Mutations in a minibinder against a gammaproteobacterial anti-anti-sigma factor

The target was an anti-anti-sigma factor from Gammaproteobacteria.

Target sequence: MPSGHILFAVHNGTYVLKFTGEIRAPMCATLDNFLDKMFNDNQIAAILIDLTETEYIDSTALGLIAKTSVFLQMHNHRKPIILSTNPDISRILESMGFDQVFIILDCECHEECLNELPEIEPSEHEMMEKVIAAHRVLMGLSEQNQATFKSLVEALELEQQAQGEDKI

Starting binder sequence: SDSDEEEELRELVRLFRSLLRLLARAKREEAAGGSSEDIREAIEVLTAYLEIVAALIEAALERRERR

In silico complex, binder last:
């Protein structure tokens, strides 16, 4: 079976769901069960759906994702966000009217299209160190961020173990 | 396992850079007078996702240095 994965993280009431690979109906029972649990969290402030590594997603999964817009609208009158890079997926989302109930952000950042961004291009290691240092400053502002940080890492590691391949 | 950990870090850094570019685009759109509530909410949520990814990168670097 082509592999697909659904990962999640929670940070300060923001739920992030990341879909990778091919998302098909057999995975939808797991997704539906997770959404039910998520919808019972009264501290939800925002939802982000990351489809940037999604190769295929069927209408059953899209129907379940659509439930997040109904929930969040009723909960706090906000729209969830969808990140998309694949133009075919973006067209399907628009054809189904998702652009009216989601904030859809088209991520078209491919090497050929982004030839100007880097002010500096330090080594990969140096860049990672700067990212971590900046984040430590931001996290020092809130003890809640530290607690969410541990929960996030545990959740991603649990999903990796369930899939047997992913380390994130 | 060392190459797997390095690939994990590389993927996380790629994601972080993609999110930074998307955030920069959203901020340019806000500055250009597209000051809808939707774009401001998107900026907030993208910032939260960046913090999540940065935390994952930090954790991965700490695991790598502790082995």
């Amino acid at each position: 079976m082509p592999s697909g994965h659904i990962l999640f993280a929670v940070h300060n009431g923001t739920y992030v769901l990341k879909f990778t690979g091919e998302i098909r109906a057999p995975m939808c029972a797991t997704l539906d069960n997770f959404l039910d649990k998520m919808f019972n969290d009264n501290q939800i402030a925002a939802i982000l759906i990351d489809l940037t590594e999604t190769e295929y997603i069927d209408s059953t999964a899209l129907g379940l994702i659509a439930k997040t817009s109904v929930f969040l609208q009723m909960h706090n009158h906000r729209k969830p966000i969808i990140l998309s890079t694949n133009p075919d997926i973006s067209r399907i989302l628009e054809s189904m009217g998702f652009d009216q109930v989601f904030i859809i952000l088209d991520c078209e950042c491919h090497e050929e299209c982004l030839n100007e961004l880097p002010e500096i291009e330090p080594s990969e290691h140096e860049m990672m160190e700067k990212v971590i240092a900046a984040h430590r400053v931001l996290m020092g502002l809130s003890e809640q961020n530290q607690a969410t940080f541990k929960s996030l890492v545990e959740a991603l590691e649990l999903e990796q173990q369930a899939q047997g391949e992913d380390k994130i | 396992s060392d190459s797997d950990e390095e690939e994990e870090l590389r993927e996380l850094v790629r994601l972080f850079r993609s999110l930074l570019r998307l955030l920069a685009r959203a901020k340019r759109e806000e500055a250009a007078g597209g000051s809808s509530e939707d774009i401001r909410e998107a900026i907030e949520v993208l910032t939260a996702y960046l913090e999540i990814v940065a935390a994952l990168i930090e954790a991965a670097l700490e695991r790598r240095e502790r082995r």

All structures were computed, and each mutation's effect was inferred from those predictions rather than measured.

Trial 1. Changing glutamate 44 to glutamine in the binder's second helix was predicted to be neutral. Glu44 had formed a salt bridge with the target's Arg78, which the uncharged glutamine only grazed in a somewhat shifted pose. The charge therefore seemed dispensable, at least with a polar side chain of the same length. The starting design remained the parent sequence.

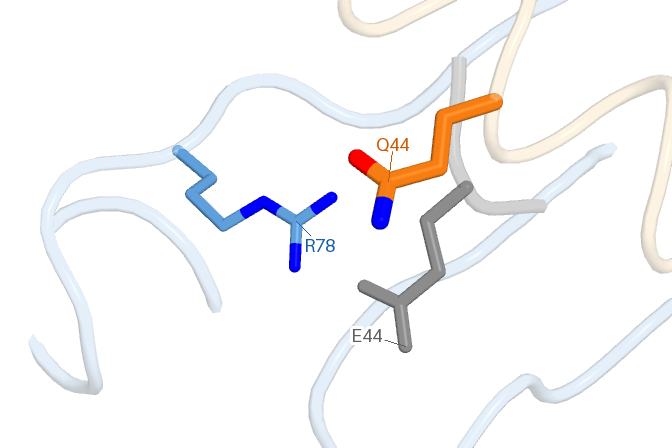
Glutamate 44 to glutamine beside the target's Arg78, with the old side chain in gray, the new one in orange and target residues in blue. Only one of the repeated predictions is pictured each time, with dashes for its possible hydrogen bonds; only those that persist from model to model count as bonds in the text.

Trial 2. Alanine 54 to histidine, also in the second helix, lowered predicted affinity. The alanine had rested against His135 in a target helix, and the variant could not be placed on the target with confidence. An imidazole ring may have been too bulky for a spot occupied by a methyl group. The mutation was dropped.

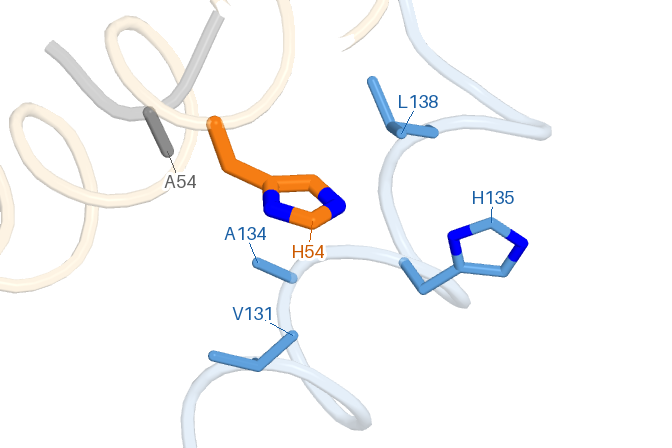
Alanine 54 to histidine, with the target's Val131, Ala134, His135 and Leu138.

Trial 3. With glutamate 58 to alanine, one turn further along, predicted affinity fell. Glu58 had only brushed the target's His135 and Met139, yet the alanine variant had no dependable binding pose. Such light contacts did not explain the loss. Glu58 was retained.

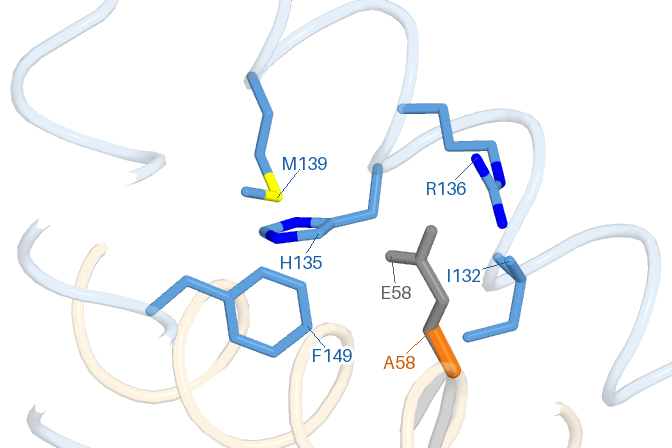
Glutamate 58 to alanine, overlaid on the parent's pose, near the target's Ile132, His135, Arg136 and Met139.

Trial 4. Arginine 21 to lysine, in the first helix, left predicted affinity about level. The arginine had lain at the fringe of the target's Leu114 and Leu117, and the lysine packed against Leu117 as the binder shifted. Both residues carry a positive charge on a long aliphatic stem, which may have made them interchangeable here. The parent sequence stayed as it was.

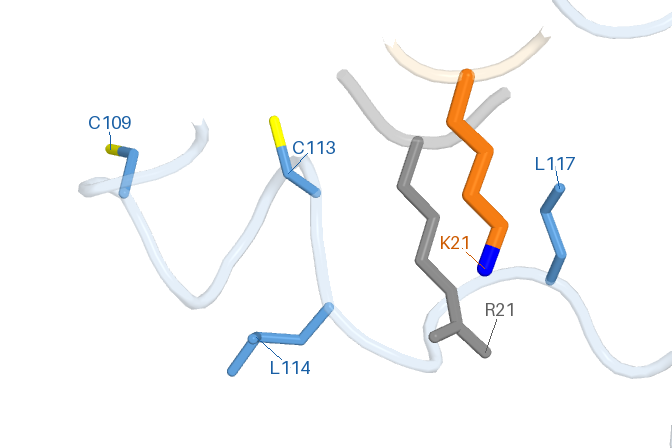
Arginine 21 to lysine, with the target's Cys109, Cys113, Leu114 and Leu117.

Trial 5. Predicted affinity rose with leucine 15 to lysine in the first helix. The leucine had made only glancing contact with the target's Lys18 and Asp50. In a shifted pose, the lysine formed salt bridges with the target's Asp50 and Glu53 and a hydrogen bond to its Thr52. A flexible side chain ending in an amino group probably suited this acidic, polar patch better than a hydrocarbon did. This variant became the parent sequence.

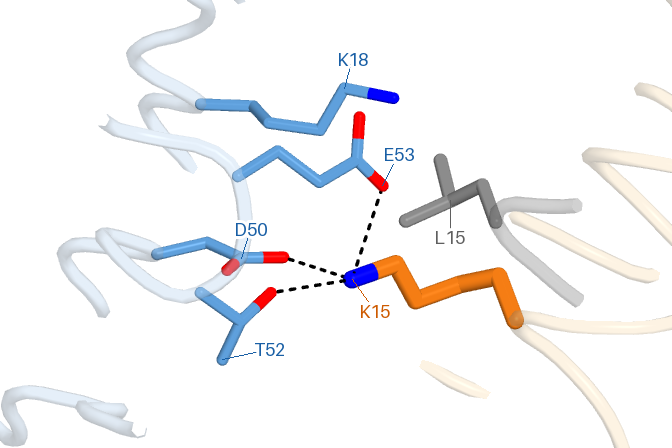
Leucine 15 to lysine, with the target's Lys18, Asp50, Thr52 and Glu53.

Trial 6. Isoleucine 52 to asparagine, in the second helix, was predicted to be strongly deleterious. Ile52 had packed on the target's strand residues Ala9, His11 and Val16, whereas the variant's position on the target was uncertain. A polar amide would cover this largely nonpolar surface poorly and might find no hydrogen-bond partners there. Ile52 was kept.

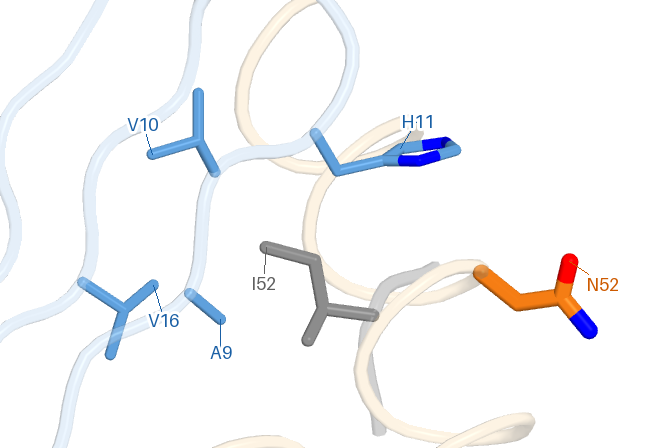
Isoleucine 52 to asparagine, with the target's Ala9, Val10, His11 and Val16.

Trial 7. Glutamate 44 to aspartate came out far behind in the prediction. The glutamate had paired with the target's Arg78, and no reliable complex emerged with aspartate. Since glutamine had been tolerated in trial 1, a lost salt bridge alone was an unlikely cause. Aspartate's shorter reach or its weaker tendency to form helices may have mattered more. The mutation was discarded.

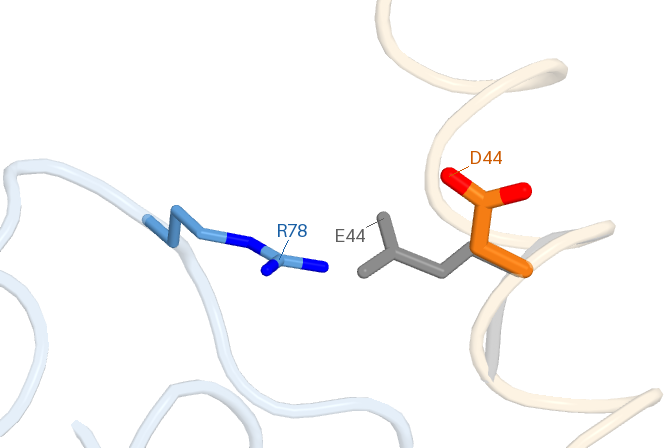
Glutamate 44 to aspartate, overlaid on the parent's pose, beside the target's Arg78.

Trial 8. Alanine 42 to isoleucine, in the second helix, brought a large increase in predicted affinity. The alanine had scarcely reached the target's Ile81 and Leu105, while the isoleucine packed against Ile103 and Leu105. The larger side chain plausibly filled space over these hydrophobic strand residues. The binder also adopted a different pose, so the gain may not have been purely local. Ile42 joined Lys15 in the parent sequence.

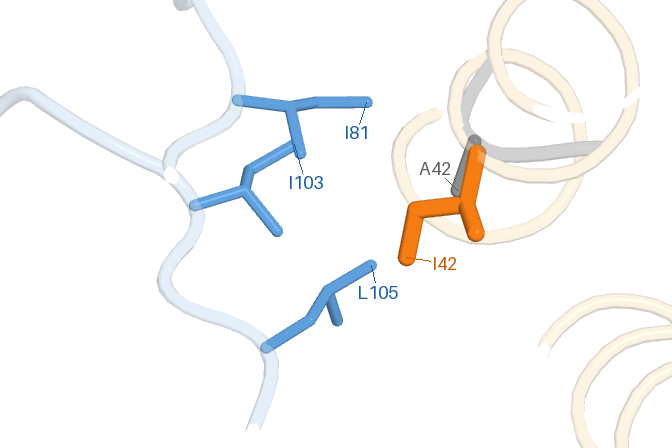
Alanine 42 to isoleucine, with the old binder overlaid on the new pose, near the target's Ile81, Ile103 and Leu105.

Trial 9. Predicted affinity was lower after leucine 61 to valine, near the end of the second helix. In the parent's pose, Leu61 had packed on the target's Ala133, Ala134 and Val137. The valine, probably too short, kept no consistent contact. As the binder shifted, its Phe16 met the target's His135, but its Glu6 left Leu141 and its Leu9 left Ala134 and Val137. The mutation was not kept.

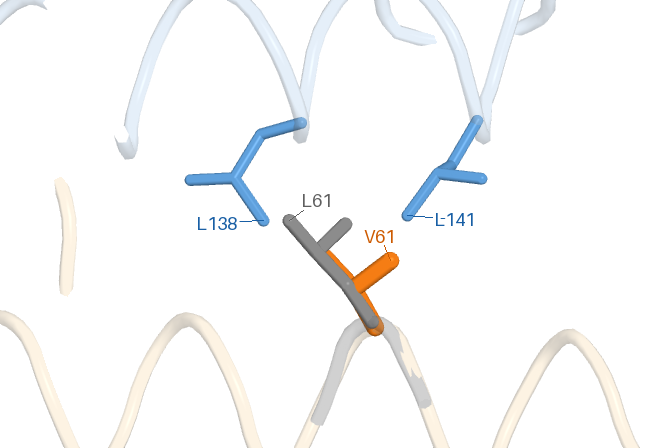
Leucine 61 to valine, with the old binder overlaid on the new pose, near the target's Leu138 and Leu141.

Trial 10. Aspartate 4 to arginine, in the first helix, and alanine 55 to arginine, in the second, together decreased predicted affinity. Position 4 made no lasting target contact in either form. Arg55 gained a hydrogen bond to the target's His11 that the alanine had lacked, but the pose shifted and the binder's Glu6 and Leu9 lost the same contacts as in trial 9. The new hydrogen bond was apparently insufficient, though neither mutation could be blamed individually. Both were dropped.

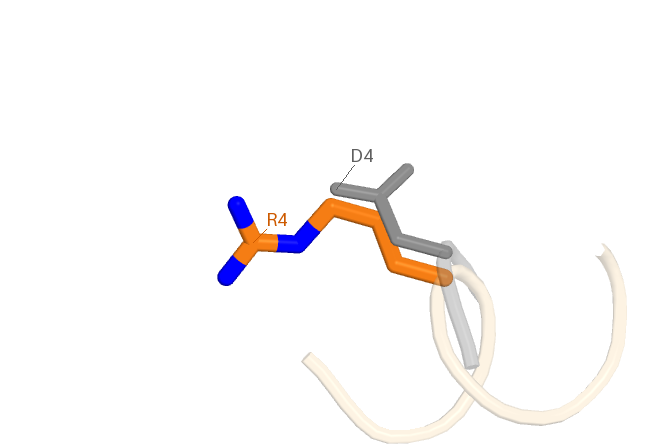
Aspartate 4 to arginine, with the old binder overlaid on the new pose and no target residue near enough to draw.

Trial 11. Arginine 14 to tyrosine and serine 18 to methionine, both in the first helix, came out ahead in the prediction. Arg14 had no persistent target contact, and Ser18 had only skimmed the target's Cys107. Tyr14 packed on the target's Leu114 and Met18 on its Thr52 and Cys107, so added nonpolar surface probably helped, although the two effects could not be separated. With a shift in pose, the binder's Leu20, Glu41 and Leu46 came against the target's Met127, Ile81 and Leu105, respectively. The binder's Glu6 and Leu9 again lost their contacts, suggesting that these were not essential. Both mutations entered the parent sequence.

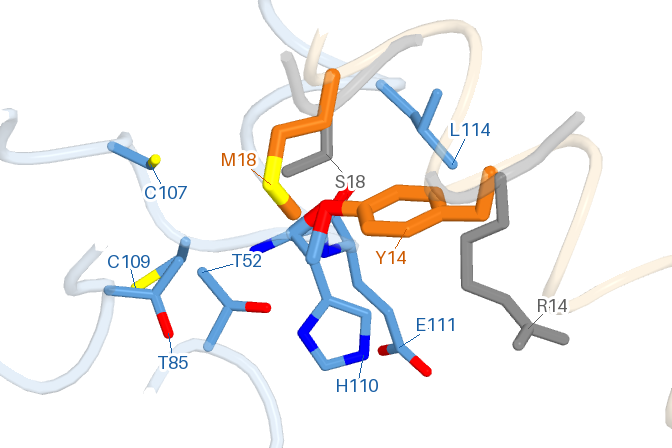
Arginine 14 to tyrosine and serine 18 to methionine, with target residues including Thr52, Cys107, Cys109 and Leu114.

Trial 12. Valine 45 to proline made predicted affinity fall steeply. Val45, in the middle of the second helix, had packed on the target's Leu48 and Ile81, and the variant had no trustworthy pose. Proline lacks a backbone amide hydrogen and tends to kink helices, so it probably disturbed the binding helix as well as the local packing. Val45 stayed.

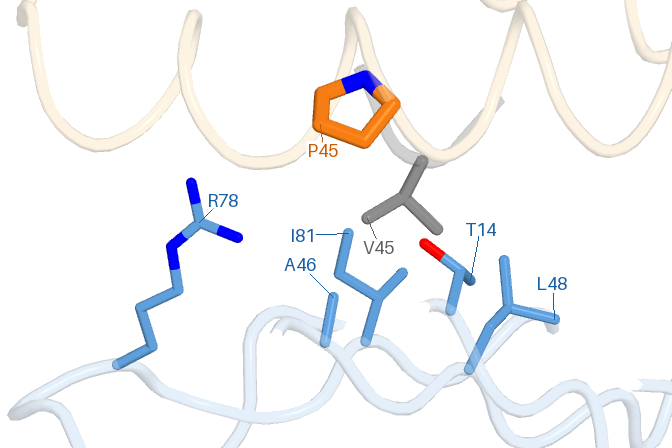
Valine 45 to proline, overlaid on the parent's pose, near the target's Ala46, Leu48, Arg78 and Ile81.

Trial 13. Predicted affinity was much lower with tyrosine 49 to tryptophan and glutamate 58 to lysine, both in the second helix. Tyr49 had packed on the target's Val16, Leu48, Asp50 and Leu83 and hydrogen-bonded to Asp50. Glu58, in this parent, had packed against the target's Arg136 and formed a salt bridge with it. The variant could not be positioned reliably. Tryptophan may have crowded the tyrosine's site and lysine may have repelled Arg136, but either or both could have been responsible. Neither was carried forward.

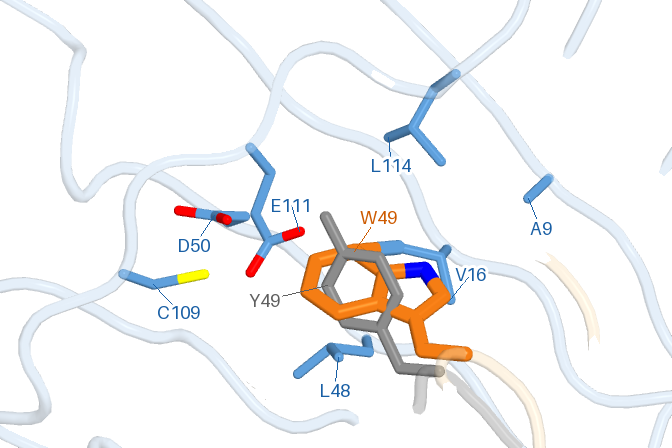
Tyrosine 49 to tryptophan, with target residues including Ala9, Val16, Leu48 and Asp50.

Trial 14. Lysine 15 to leucine, in the first helix, combined with aspartate 38 to glutamate, in the second, was predicted to be highly deleterious. Lys15 had engaged the target's Asp50, Thr52 and Glu53, and Asp38 had rested on its Ile103. The variant's binding mode was unresolved. Leucine could not make the polar bonds gained in trial 5, which probably contributed, while the effect of lengthening residue 38 remained unknown. The parent sequence was unchanged.

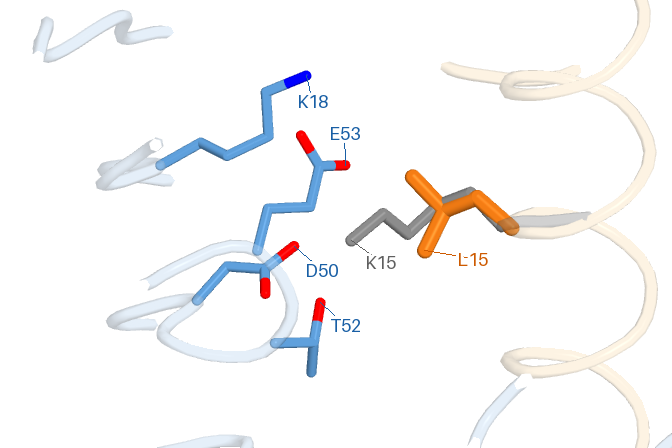
Lysine 15 to leucine, overlaid on the parent's pose, with the target's Lys18, Asp50, Thr52 and Glu53.

Trial 15. Glutamate 44 to aspartate together with tyrosine 49 to isoleucine sharply decreased predicted affinity. The parent's Glu44 had paired with the target's Arg78, and its Tyr49 had spanned the target's Val16, Leu48, Asp50 and Leu83. No convincing pose remained. Isoleucine offered neither a ring nor a hydroxyl, but Asp44 alone had caused a large predicted loss in trial 7, so the isoleucine's share was unclear. Both were discarded.

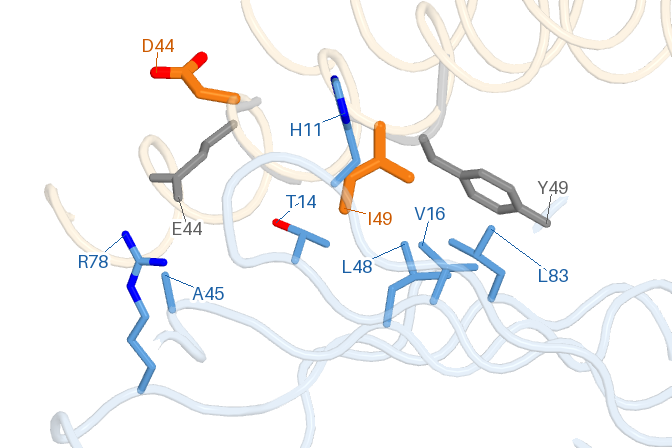
Glutamate 44 to aspartate and tyrosine 49 to isoleucine, overlaid on the parent's pose, with target residues including Val16, Leu48, Arg78 and Leu83.

Trial 16. On its own, tyrosine 49 to serine came out far behind in the prediction, with no well-defined complex. Serine retained a hydroxyl but was probably too short to reach the target's Asp50 or to cover Val16, Leu48 and Leu83 as the ring had. This suggested that the site depended on tyrosine's size and shape, consistent with trials 13 and 15. Tyr49 was retained.

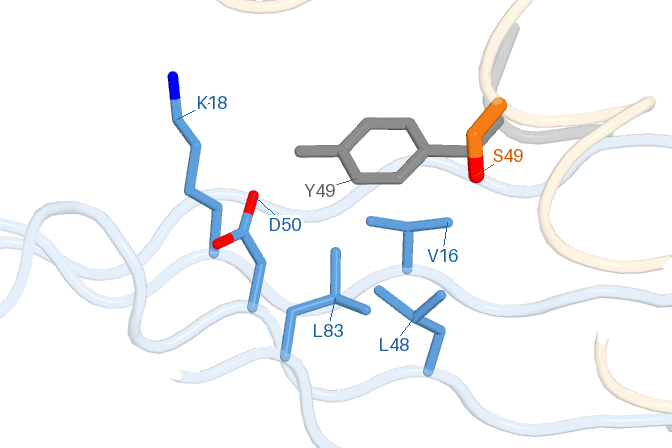
Tyrosine 49 to serine, overlaid on the parent's pose, with the target's Val16, Lys18, Leu48, Asp50 and Leu83.

Trial 17. Glutamate 62 to arginine, late in the second helix, left predicted affinity essentially unchanged. Neither side chain touched the target consistently, which may explain why reversing the charge was tolerated. In a shifted pose, the binder's Tyr14 and Arg21 reached the target's Cys109 and its Lys27 paired with the target's Glu124, while its Leu20 left Met127. The mutation was not adopted.

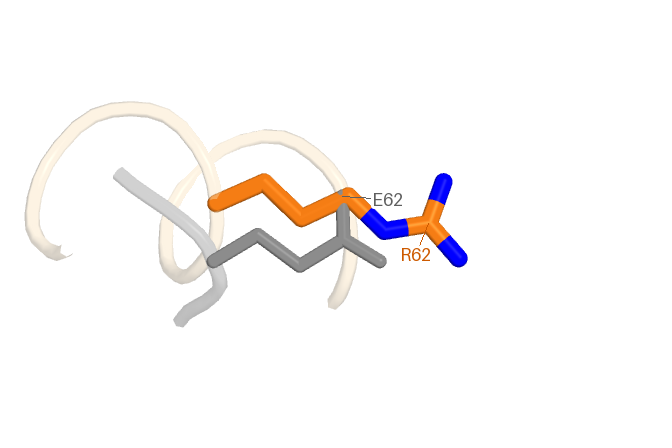
Glutamate 62 to arginine, with the old binder overlaid on the new pose and no target residue within drawing range.

The best design was the variant from trial 11, carrying Tyr14, Lys15, Met18 and Ile42. Its predicted affinity was far higher than that of the starting design, and its interface was modelled with confidence.

Final binder sequence: SDSDEEEELRELVYKFRMLLRLLARAKREEAAGGSSEDIREIIEVLTAYLEIVAALIEAALERRERR

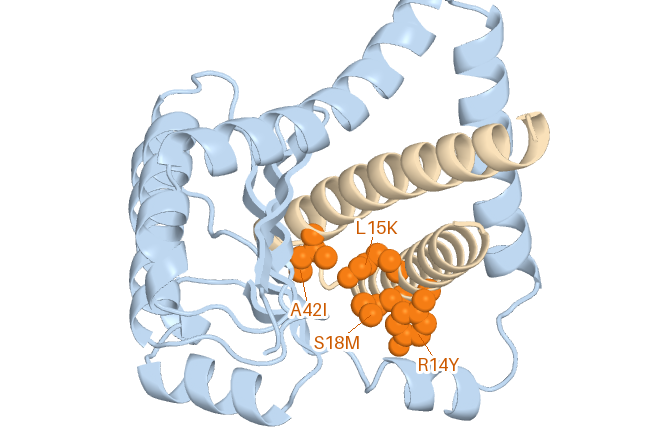
The final complex, with the target in pale blue, the binder in pale orange and side chains that differ from the start as orange spheres.

Overall, the predictions favored an unbroken second helix laying hydrophobic side chains across the target's strands: Ile42 on Ile103 and Leu105, Val45 on Leu48 and Ile81, and Ile52 on Ala9 and His11. Among them, Tyr49 supplied both a ring for the target's Val16, Leu48 and Leu83 and a hydrogen bond to Asp50. On the first helix, the predictions favored lysine at 15, facing the target's Asp50 and Glu53, and the bulky pair Tyr14 and Met18 against Leu114 and Cys107. The binder's Val13, Phe16 and Leu20 covered the target's helical Met127, Met128 and Val131, but were never varied.

Elsewhere on the binder, the predictions preferred glutamate or glutamine at 44 near the target's Arg78, glutamate at 58 near its Arg136, and alanine over histidine at 54. Leucine was favored over valine at 61, though that contact was absent from the final pose. Lysine at 21 and arginine at 62 were tolerated. The changes most clearly to be avoided, by prediction, were aspartate at 44, proline at 45, serine at 49 and asparagine at 52.